Biochemist: The target is probable N-acetyltransferase 14 from Micavibrio aeruginosavorus, possibly just one domain of it: MAEISVEIVAYGTPLYDSVTDLRRAILRAPLGLDFTQEELAAEIADVHFAALAGGEVVGTLLLHPINRTTVQLKRMAVAERAQKQGIGRVLVLAAENYARKNNVQTITMHARETARGFYESLGYVIDGDPFDEQNIPHIVMFKTI

The starting design is a 75-residue minibinder: MKEALTDEELEEALARAREEFEREFSRKEPTPEEIEKFMRRLRRSIRPDLPMDQRYRILKFYEFVQRFVERKRRQ

Predicted structure:
Amino acid sequence: MAEISVEIVAYGTPLYDSVTDLRRAILRAPLGLDFTQEELAAEIADVHFAALAGGEVVGTLLLHPINRTTVQLKRMAVAERAQKQGIGRVLVLAAENYARKNNVQTITMHARETARGFYESLGYVIDGDPFDEQNIPHIVMFKTI
Amino acid sequence: MKEALTDEELEEALARAREEFEREFSRKEPTPEEIEKFMRRLRRSIRPDLPMDQRYRILKFYEFVQRFVERKRRQ
Repeated sequence: MAEISVEIVAYGTPLYDSVTDLRRAILRAPLGLDFTQEELAAEIADVHFAALAGGEVVGTLLLHPINRTTVQLKRMAVAERAQKQGIGRVLVLAAENYARKNNVQTITMHARETARGFYESLGYVIDGDPFDEQNIPHIVMFKTI
Repeated sequence: MKEALTDEELEEALARAREEFEREFSRKEPTPEEIEKFMRRLRRSIRPDLPMDQRYRILKFYEFVQRFVERKRRQ
């Protein structure tokens, strides 16, 4: 198994394009959708993380700034071949360390209901009632870090 | 490694970007592709390790772009 590293990805670079390809394959292609140019443009302020195994992107997420102390964790995607190897946990922990170092106090998310147990194991708690997003059940979760 | 911009340096860069955006699209509605290309150029002109407390200012610039497009569609 190649060692897993996590890097922050600069917007609009070749690595960003690789991360976007992974997000597209995991999050949008199964729904028959793509990311619009408007959605990609909206990411200008976001902090993108890439999990790399042997130089290959195997996972990603981003932190979207809400205000000076709150960010939203979005767009978690792990390559099918790399699932169940703790990539998601490594990504979330790296994002939390970055956020804490940058004076963020709260991370929030719209978690798929099927991922609720994963985020609960990392200390996230439910906030509110389930709702549908892209025809998939979601729930708001947050953590004070 | 990293070197943070001062808040003043960031605001100056965003003010210049706003003027450039308005000038470039003064006579035509930008397409989604043109907007993405502009955003890519802007982000490249700013350091890749921008601190989180400055990133929300960049988000406000994108909100300006969205309002600009809405105004153009009504003209």

Where do they meet?

Structural biologist: The binder's second and third helices lie against the target's helical stretch from Gln37 to Ala45. The second also reaches the target's loop residue Tyr11, and the third its strand residues Val47, His64, Pro65 and Val71. All structures and binding outcomes here are computed, not measured.

Biochemist: In the binder's second helix, Met39 packs against the target's Ile44. Suppose someone swaps in Met39Lys. Is that a predicted upgrade?

Structural biologist: No, a large downgrade, with no reliable pose. Lysine probably puts a charge where the target offers a greasy surface.

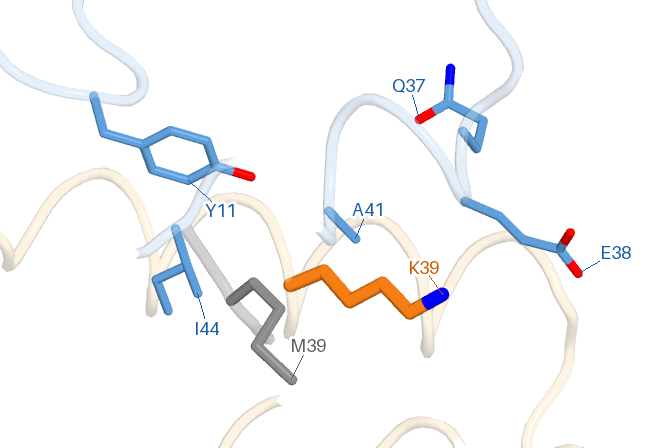
Met39Lys overlaid on the earlier pose near target Tyr11, Ala41 and Ile44, with the old side chain gray, the new one orange and target residues blue. Dashes in these pictures mark polar contacts in a single prediction; only those that persist from model to model count as bonds in the text.

Biochemist: Tyr56, in the third helix, only grazes the target's Pro65 and Arg68. Does Tyr56Arg weaken or strengthen predicted binding?

Structural biologist: It weakens it, and the binder's placement becomes uncertain. Another positive charge beside Arg68 may be unwelcome.

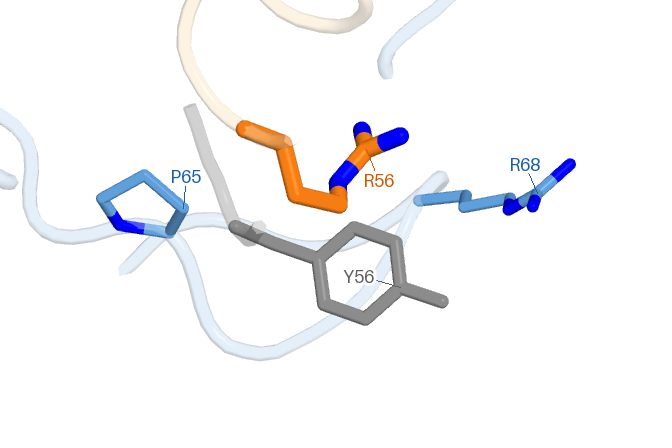
Tyr56Arg beside target Pro65 and Arg68.

Biochemist: Second-helix Arg40 rests on the target's Tyr11. Is Arg40His modelled as better, worse or equivalent?

Structural biologist: About equivalent, so the starting design stays. Histidine hydrogen-bonds to the target's Tyr11 and Leu40 backbone and packs against Tyr11 and Ile44, but the added contacts bring no clear gain.

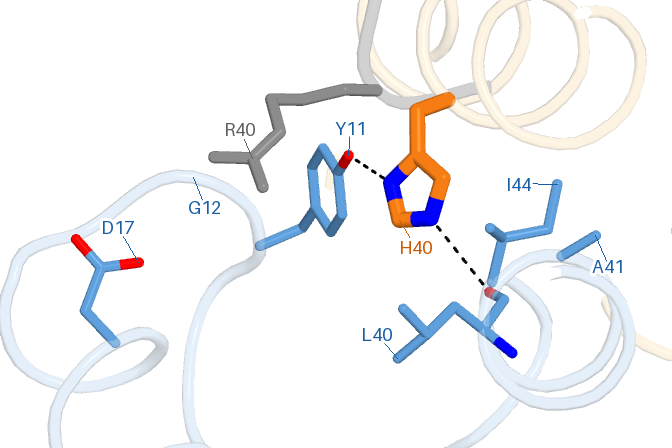
Arg40His near target Tyr11, Leu40 and Ile44.

Biochemist: Early in the third helix, Met52 touches the target's Val47, Pro65, Val71 and Asn102. Do the predictions favor Met52Ile or disfavor it?

Structural biologist: They favor it, making this the current lead. Isoleucine packs against the target's Val47, Leu63, Val71 and Tyr98, and its backbone hydrogen-bonds to Tyr98. A branched, less flexible side chain may settle better into this hydrophobic patch.

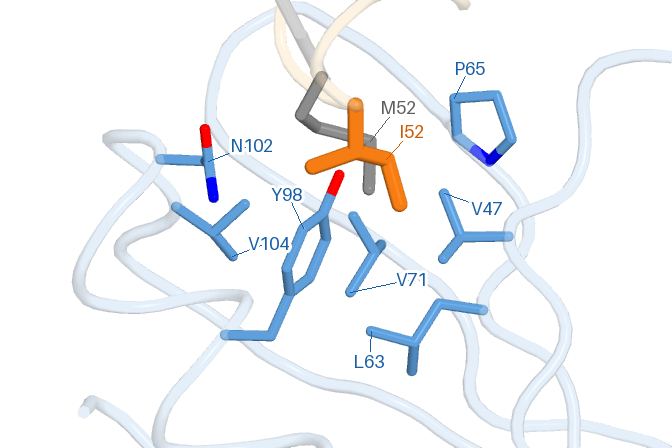
Met52Ile among target Val47, Leu63, Val71 and Tyr98.

Biochemist: Further along, Leu59 lies against the target's Ala45, His64 and Pro65. Would Leu59Pro be an upgrade in the model?

Structural biologist: No, a severe downgrade, without a dependable pose. Proline lacks the amide hydrogen a helix needs, so it likely distorts the helix while also giving up leucine's packing.

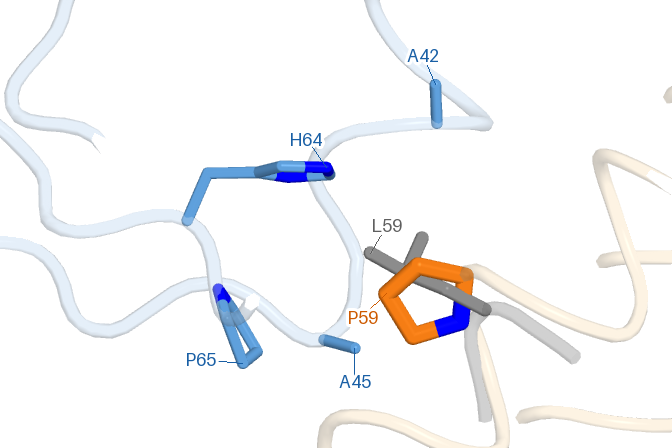
Leu59Pro near target Ala45, His64 and Pro65.

Biochemist: Third-helix Arg57 sits near a like charge, the target's Arg68. Does Arg57Glu weaken or strengthen computed binding?

Structural biologist: It weakens it. Glutamate hardly reaches Arg68, so the reversed charge earns no salt bridge. Contacts shift elsewhere, including losses at the target's Tyr11 and Leu63, but the cause is unclear.

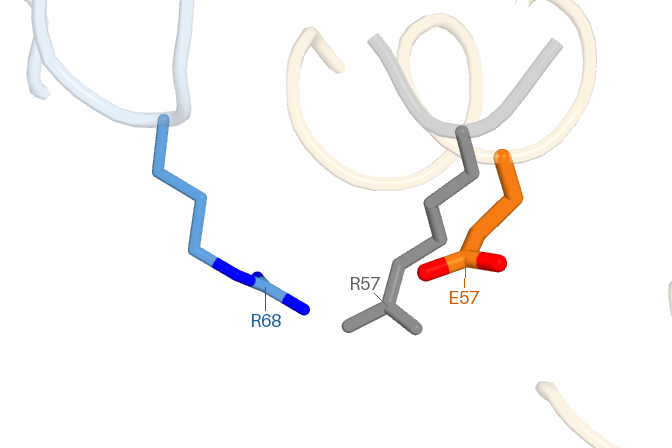
Arg57Glu beside target Arg68.

Biochemist: On the same helix, Arg55 packs against the target's Ala45, Val47 and Pro65 and hydrogen-bonds to its Asp46 backbone. How does the model rate Arg55Leu?

Structural biologist: As a worse binder. Leucine keeps only the Ala45 contact. Its side chain cannot hydrogen-bond, which plausibly matters beside exposed target backbone.

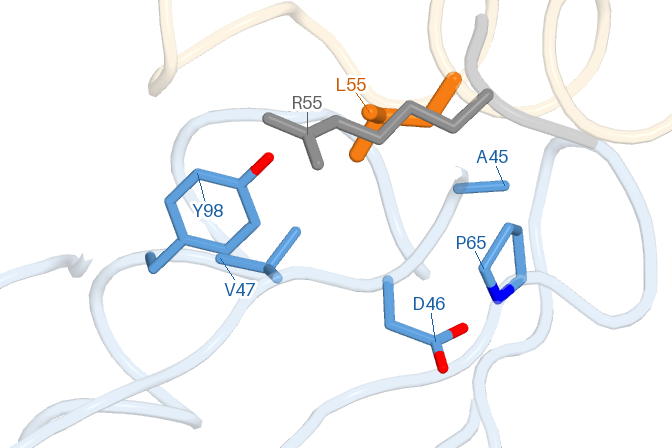
Arg55Leu near target Ala45, Asp46, Val47 and Pro65.

Biochemist: Take that same arginine, with its packing and its bond to Asp46. Is Arg55Lys predicted to favor binding or disfavor it?

Structural biologist: It disfavors it heavily, and no convincing pose emerges. Positive charge alone seems insufficient. The shape and bonding geometry of arginine's flat tip may be what counts.

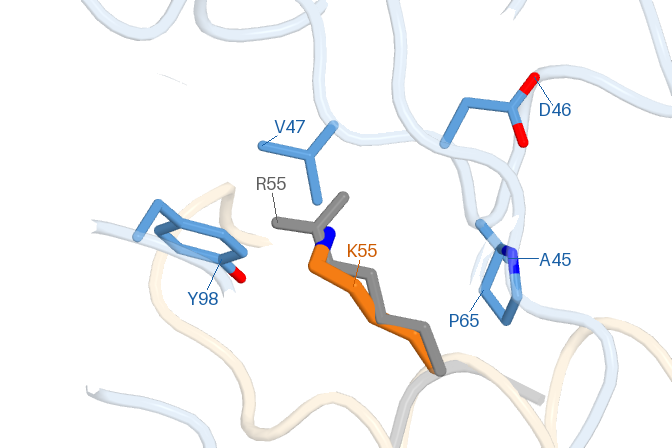
Arg55Lys near target Ala45, Asp46 and Val47.

Biochemist: Asp7, in the binder's first helix, forms a salt bridge with the target's Arg68. Suppose we swap in Asp7Gln. An expected upgrade?

Structural biologist: No, more of a wash, and it isn't kept. Glutamine makes no lasting target contact, so that bridge appears dispensable.

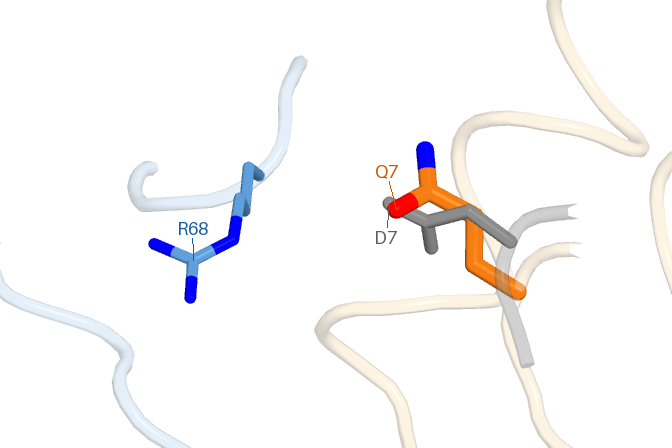
Asp7Gln with target Arg68.

Biochemist: Arg43, in the second helix, packs against the target's Tyr11 and Ile44. Does Arg43Ala weaken or strengthen modelled binding?

Structural biologist: It strengthens it greatly, and joins Met52Ile in the current lead. Alanine touches both residues still. The binder's Met39 now reaches Tyr11, while its Arg40 leaves Tyr11 to hydrogen-bond with the target's Gly12 backbone. Removing a long, charged side chain probably lets the helix seat more comfortably.

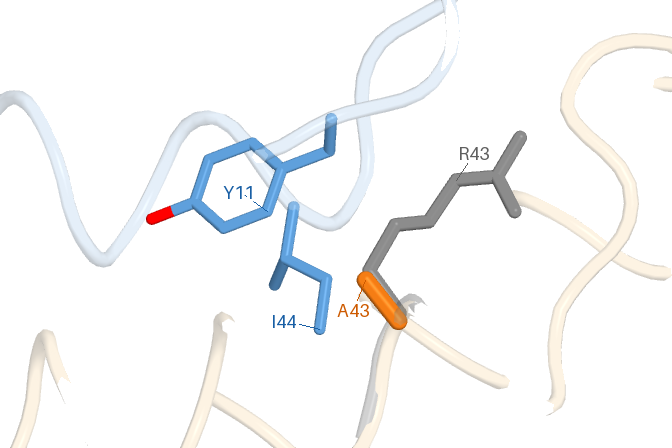
Arg43Ala by target Tyr11 and Ile44, with the old binder overlaid on the new pose.

Biochemist: In the loop after that helix, the binder's Ile46 touches the target's Ile44. Is Ile46Val predicted to be better, worse or equivalent?

Structural biologist: Worse. Valine, one carbon smaller, apparently cannot hold the contact. The binder's Arg55 also loses a hydrogen bond to the Ile44 backbone.

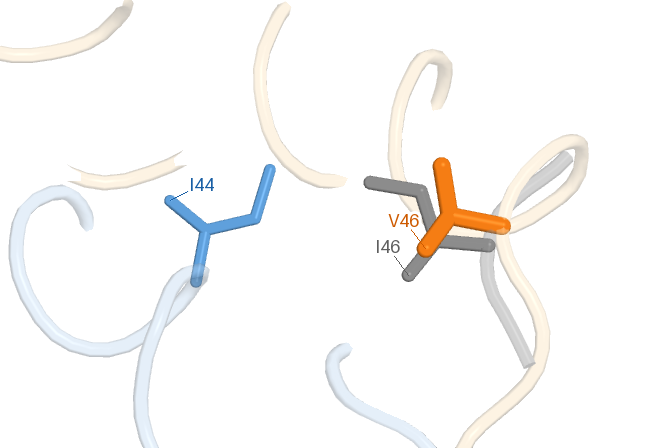
Ile46Val beside target Ile44.

Biochemist: Third-helix Ile58 packs against the target's Ile44 and Ala45. Does the model favor Ile58Leu or disfavor it?

Structural biologist: It disfavors it. Leucine keeps both contacts, but hydrogen bonds from the binder's Leu50 to target Tyr98 and from its Arg55 to target Ile44 disappear. The different branching may nudge neighbors in this version of the binder.

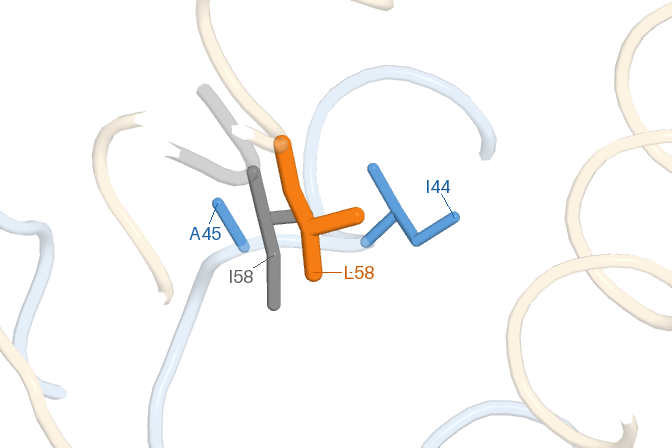
Ile58Leu against target Ile44 and Ala45.

Biochemist: Arg55 now hydrogen-bonds to the target's Ile44 and Asp46 backbone and packs against Asp46, Val47 and Pro65. Would Arg55His be a predicted upgrade?

Structural biologist: Yes, an upgrade, and it enters the current lead. Histidine hydrogen-bonds to the target's Ala45 backbone and packs against Ala45 and Val47, while the binder's Asp53 gains a salt bridge to target Arg68. Like arginine, and unlike leucine or lysine, histidine offers a flat hydrogen-bonding group, and its compactness may fit better.

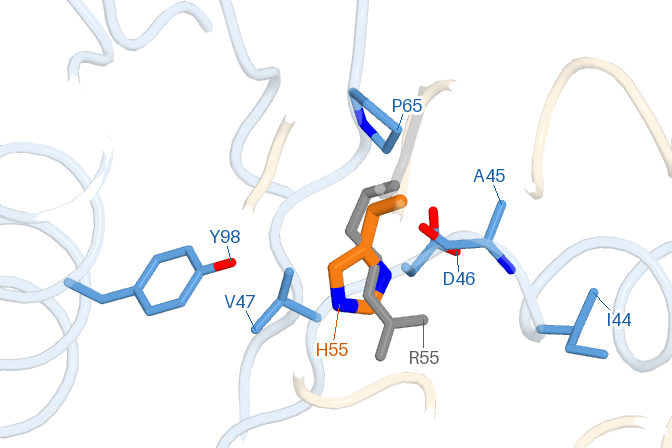
Arg55His near target Ala45, Asp46 and Val47.

Biochemist: The next step is Met39Trp/Arg40Leu/Pro48Met. Met39 touches the target's Tyr11, Ala41 and Ile44. Arg40 bonds to its Gly12 backbone and forms a salt bridge with its Asp17. Pro48, in the binder's loop, has no steady partner. Does predicted binding weaken or strengthen?

Structural biologist: It weakens sharply. Trp39 retains only Ile44, and the new leucine merely brushes Tyr11 and Gly12, although Met48 gains the target's Ile8, Val9 and Ala10. Crowding and lost polar bonds could both contribute, but no single mutation can be blamed.

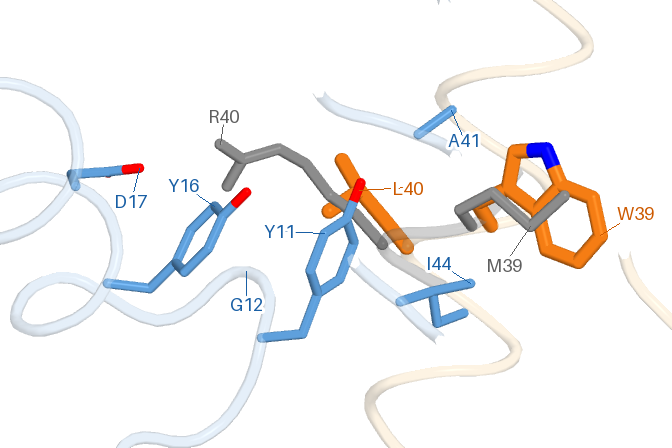
Met39Trp and Arg40Leu near target Tyr11, Gly12, Asp17 and Ile44.

Biochemist: Loop residue Leu50 hydrogen-bonds through its backbone to the target's Tyr98. Is Leu50Phe a better, worse or equivalent binder in the model?

Structural biologist: A worse one. The ring packs against the target's Ile8 and Tyr98, but the backbone bonds from binder positions 50 and 52 to Tyr98 are gone. Its bulk may displace the loop.

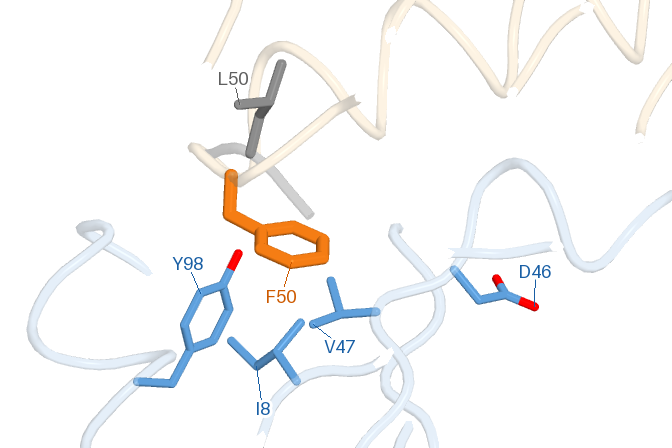
Leu50Phe near target Ile8 and Tyr98.

Biochemist: Consider Pro51Ser/Arg57Lys/Ile58Leu. Loop residue Pro51 skims the target's Tyr98 and Asn102, Arg57 sits near its Arg68, and Ile58 touches its Ile44 and Ala45. Do the predictions favor this or disfavor it?

Structural biologist: They favor it, and all three pass into the current lead. Ser51 still only skims, Lys57 has no steady contact, and Leu58 keeps Ala45. The binder's Ile52 trades target Pro65 for Arg68 and Tyr98 packing, and its backbone bond moves from Tyr98 to Asn102. Reseating Ile52 or easing repulsion with Arg68 might help, but the credit belongs to the set. Ile58Leu alone scored worse on an earlier design, so context seems to matter.

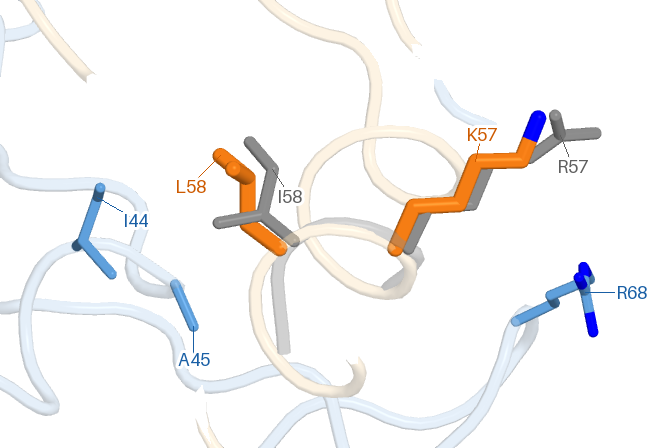
Ile58Leu and Arg57Lys with target Ile44, Ala45 and Arg68.

Biochemist: Met39 still packs against the target's Tyr11, Ala41 and Ile44. Suppose someone swaps in Met39Tyr. Is that an upgrade for predicted binding?

Structural biologist: No, a large downgrade. Tyrosine touches the same residues, but the binder loses Glu36's packing on target Leu40, Leu42's on target Ile44, and Tyr62's bond to the target's Glu38 backbone. A rigid ring may wedge the surfaces apart where methionine can bend to fit.

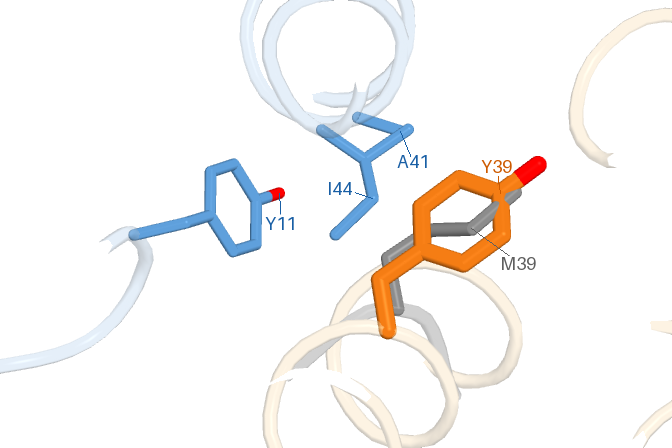
Met39Tyr against target Tyr11, Ala41 and Ile44.

Biochemist: Which design comes out best overall?

Structural biologist: The one carrying Arg43Ala/Pro51Ser/Met52Ile/Arg55His/Arg57Lys/Ile58Leu. It is predicted to bind far better than the start, with a confidently modelled interface: MKEALTDEELEEALARAREEFEREFSRKEPTPEEIEKFMRRLARSIRPDLSIDQHYKLLKFYEFVQRFVERKRRQ

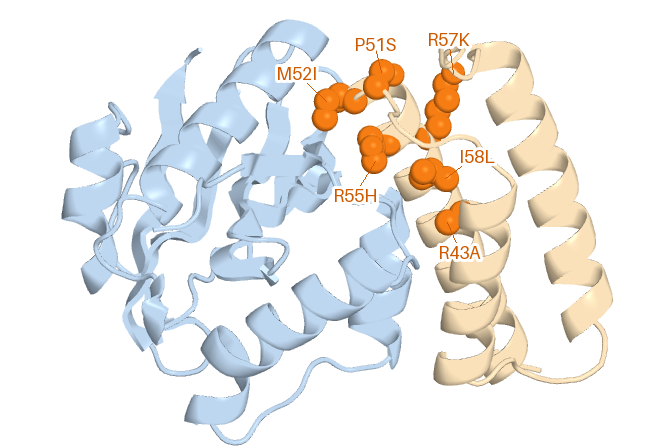
The final complex, with the target pale blue, the binder pale orange and side chains that differ from the start as orange spheres.

Biochemist: So what does this target want from a binder?

Structural biologist: Around the target's Tyr11 and Ile44, the predictions favor flexible, nonpolar methionine at binder position 39, small alanine at 43 and isoleucine at 46. Position 40 accepted arginine or histidine, both able to hydrogen-bond. Beside the target's Ala45 and Asp46 backbone, they favor a flat hydrogen-bonding group at 55, preferably histidine. The Val71 and Tyr98 patch suits isoleucine at 52, with leucine retained at 50. The binder's Tyr56, Leu59 and Tyr62 complete the third helix's contact face, though Tyr62 was never varied.

The predictions argue against lysine or tyrosine at 39, leucine or lysine at 55, phenylalanine at 50, arginine at 56 and proline at 59. They also give no reward for glutamate at 57 opposite the target's Arg68. On this surface, fit and backbone hydrogen bonds appear to count for more than added bulk or charge matching.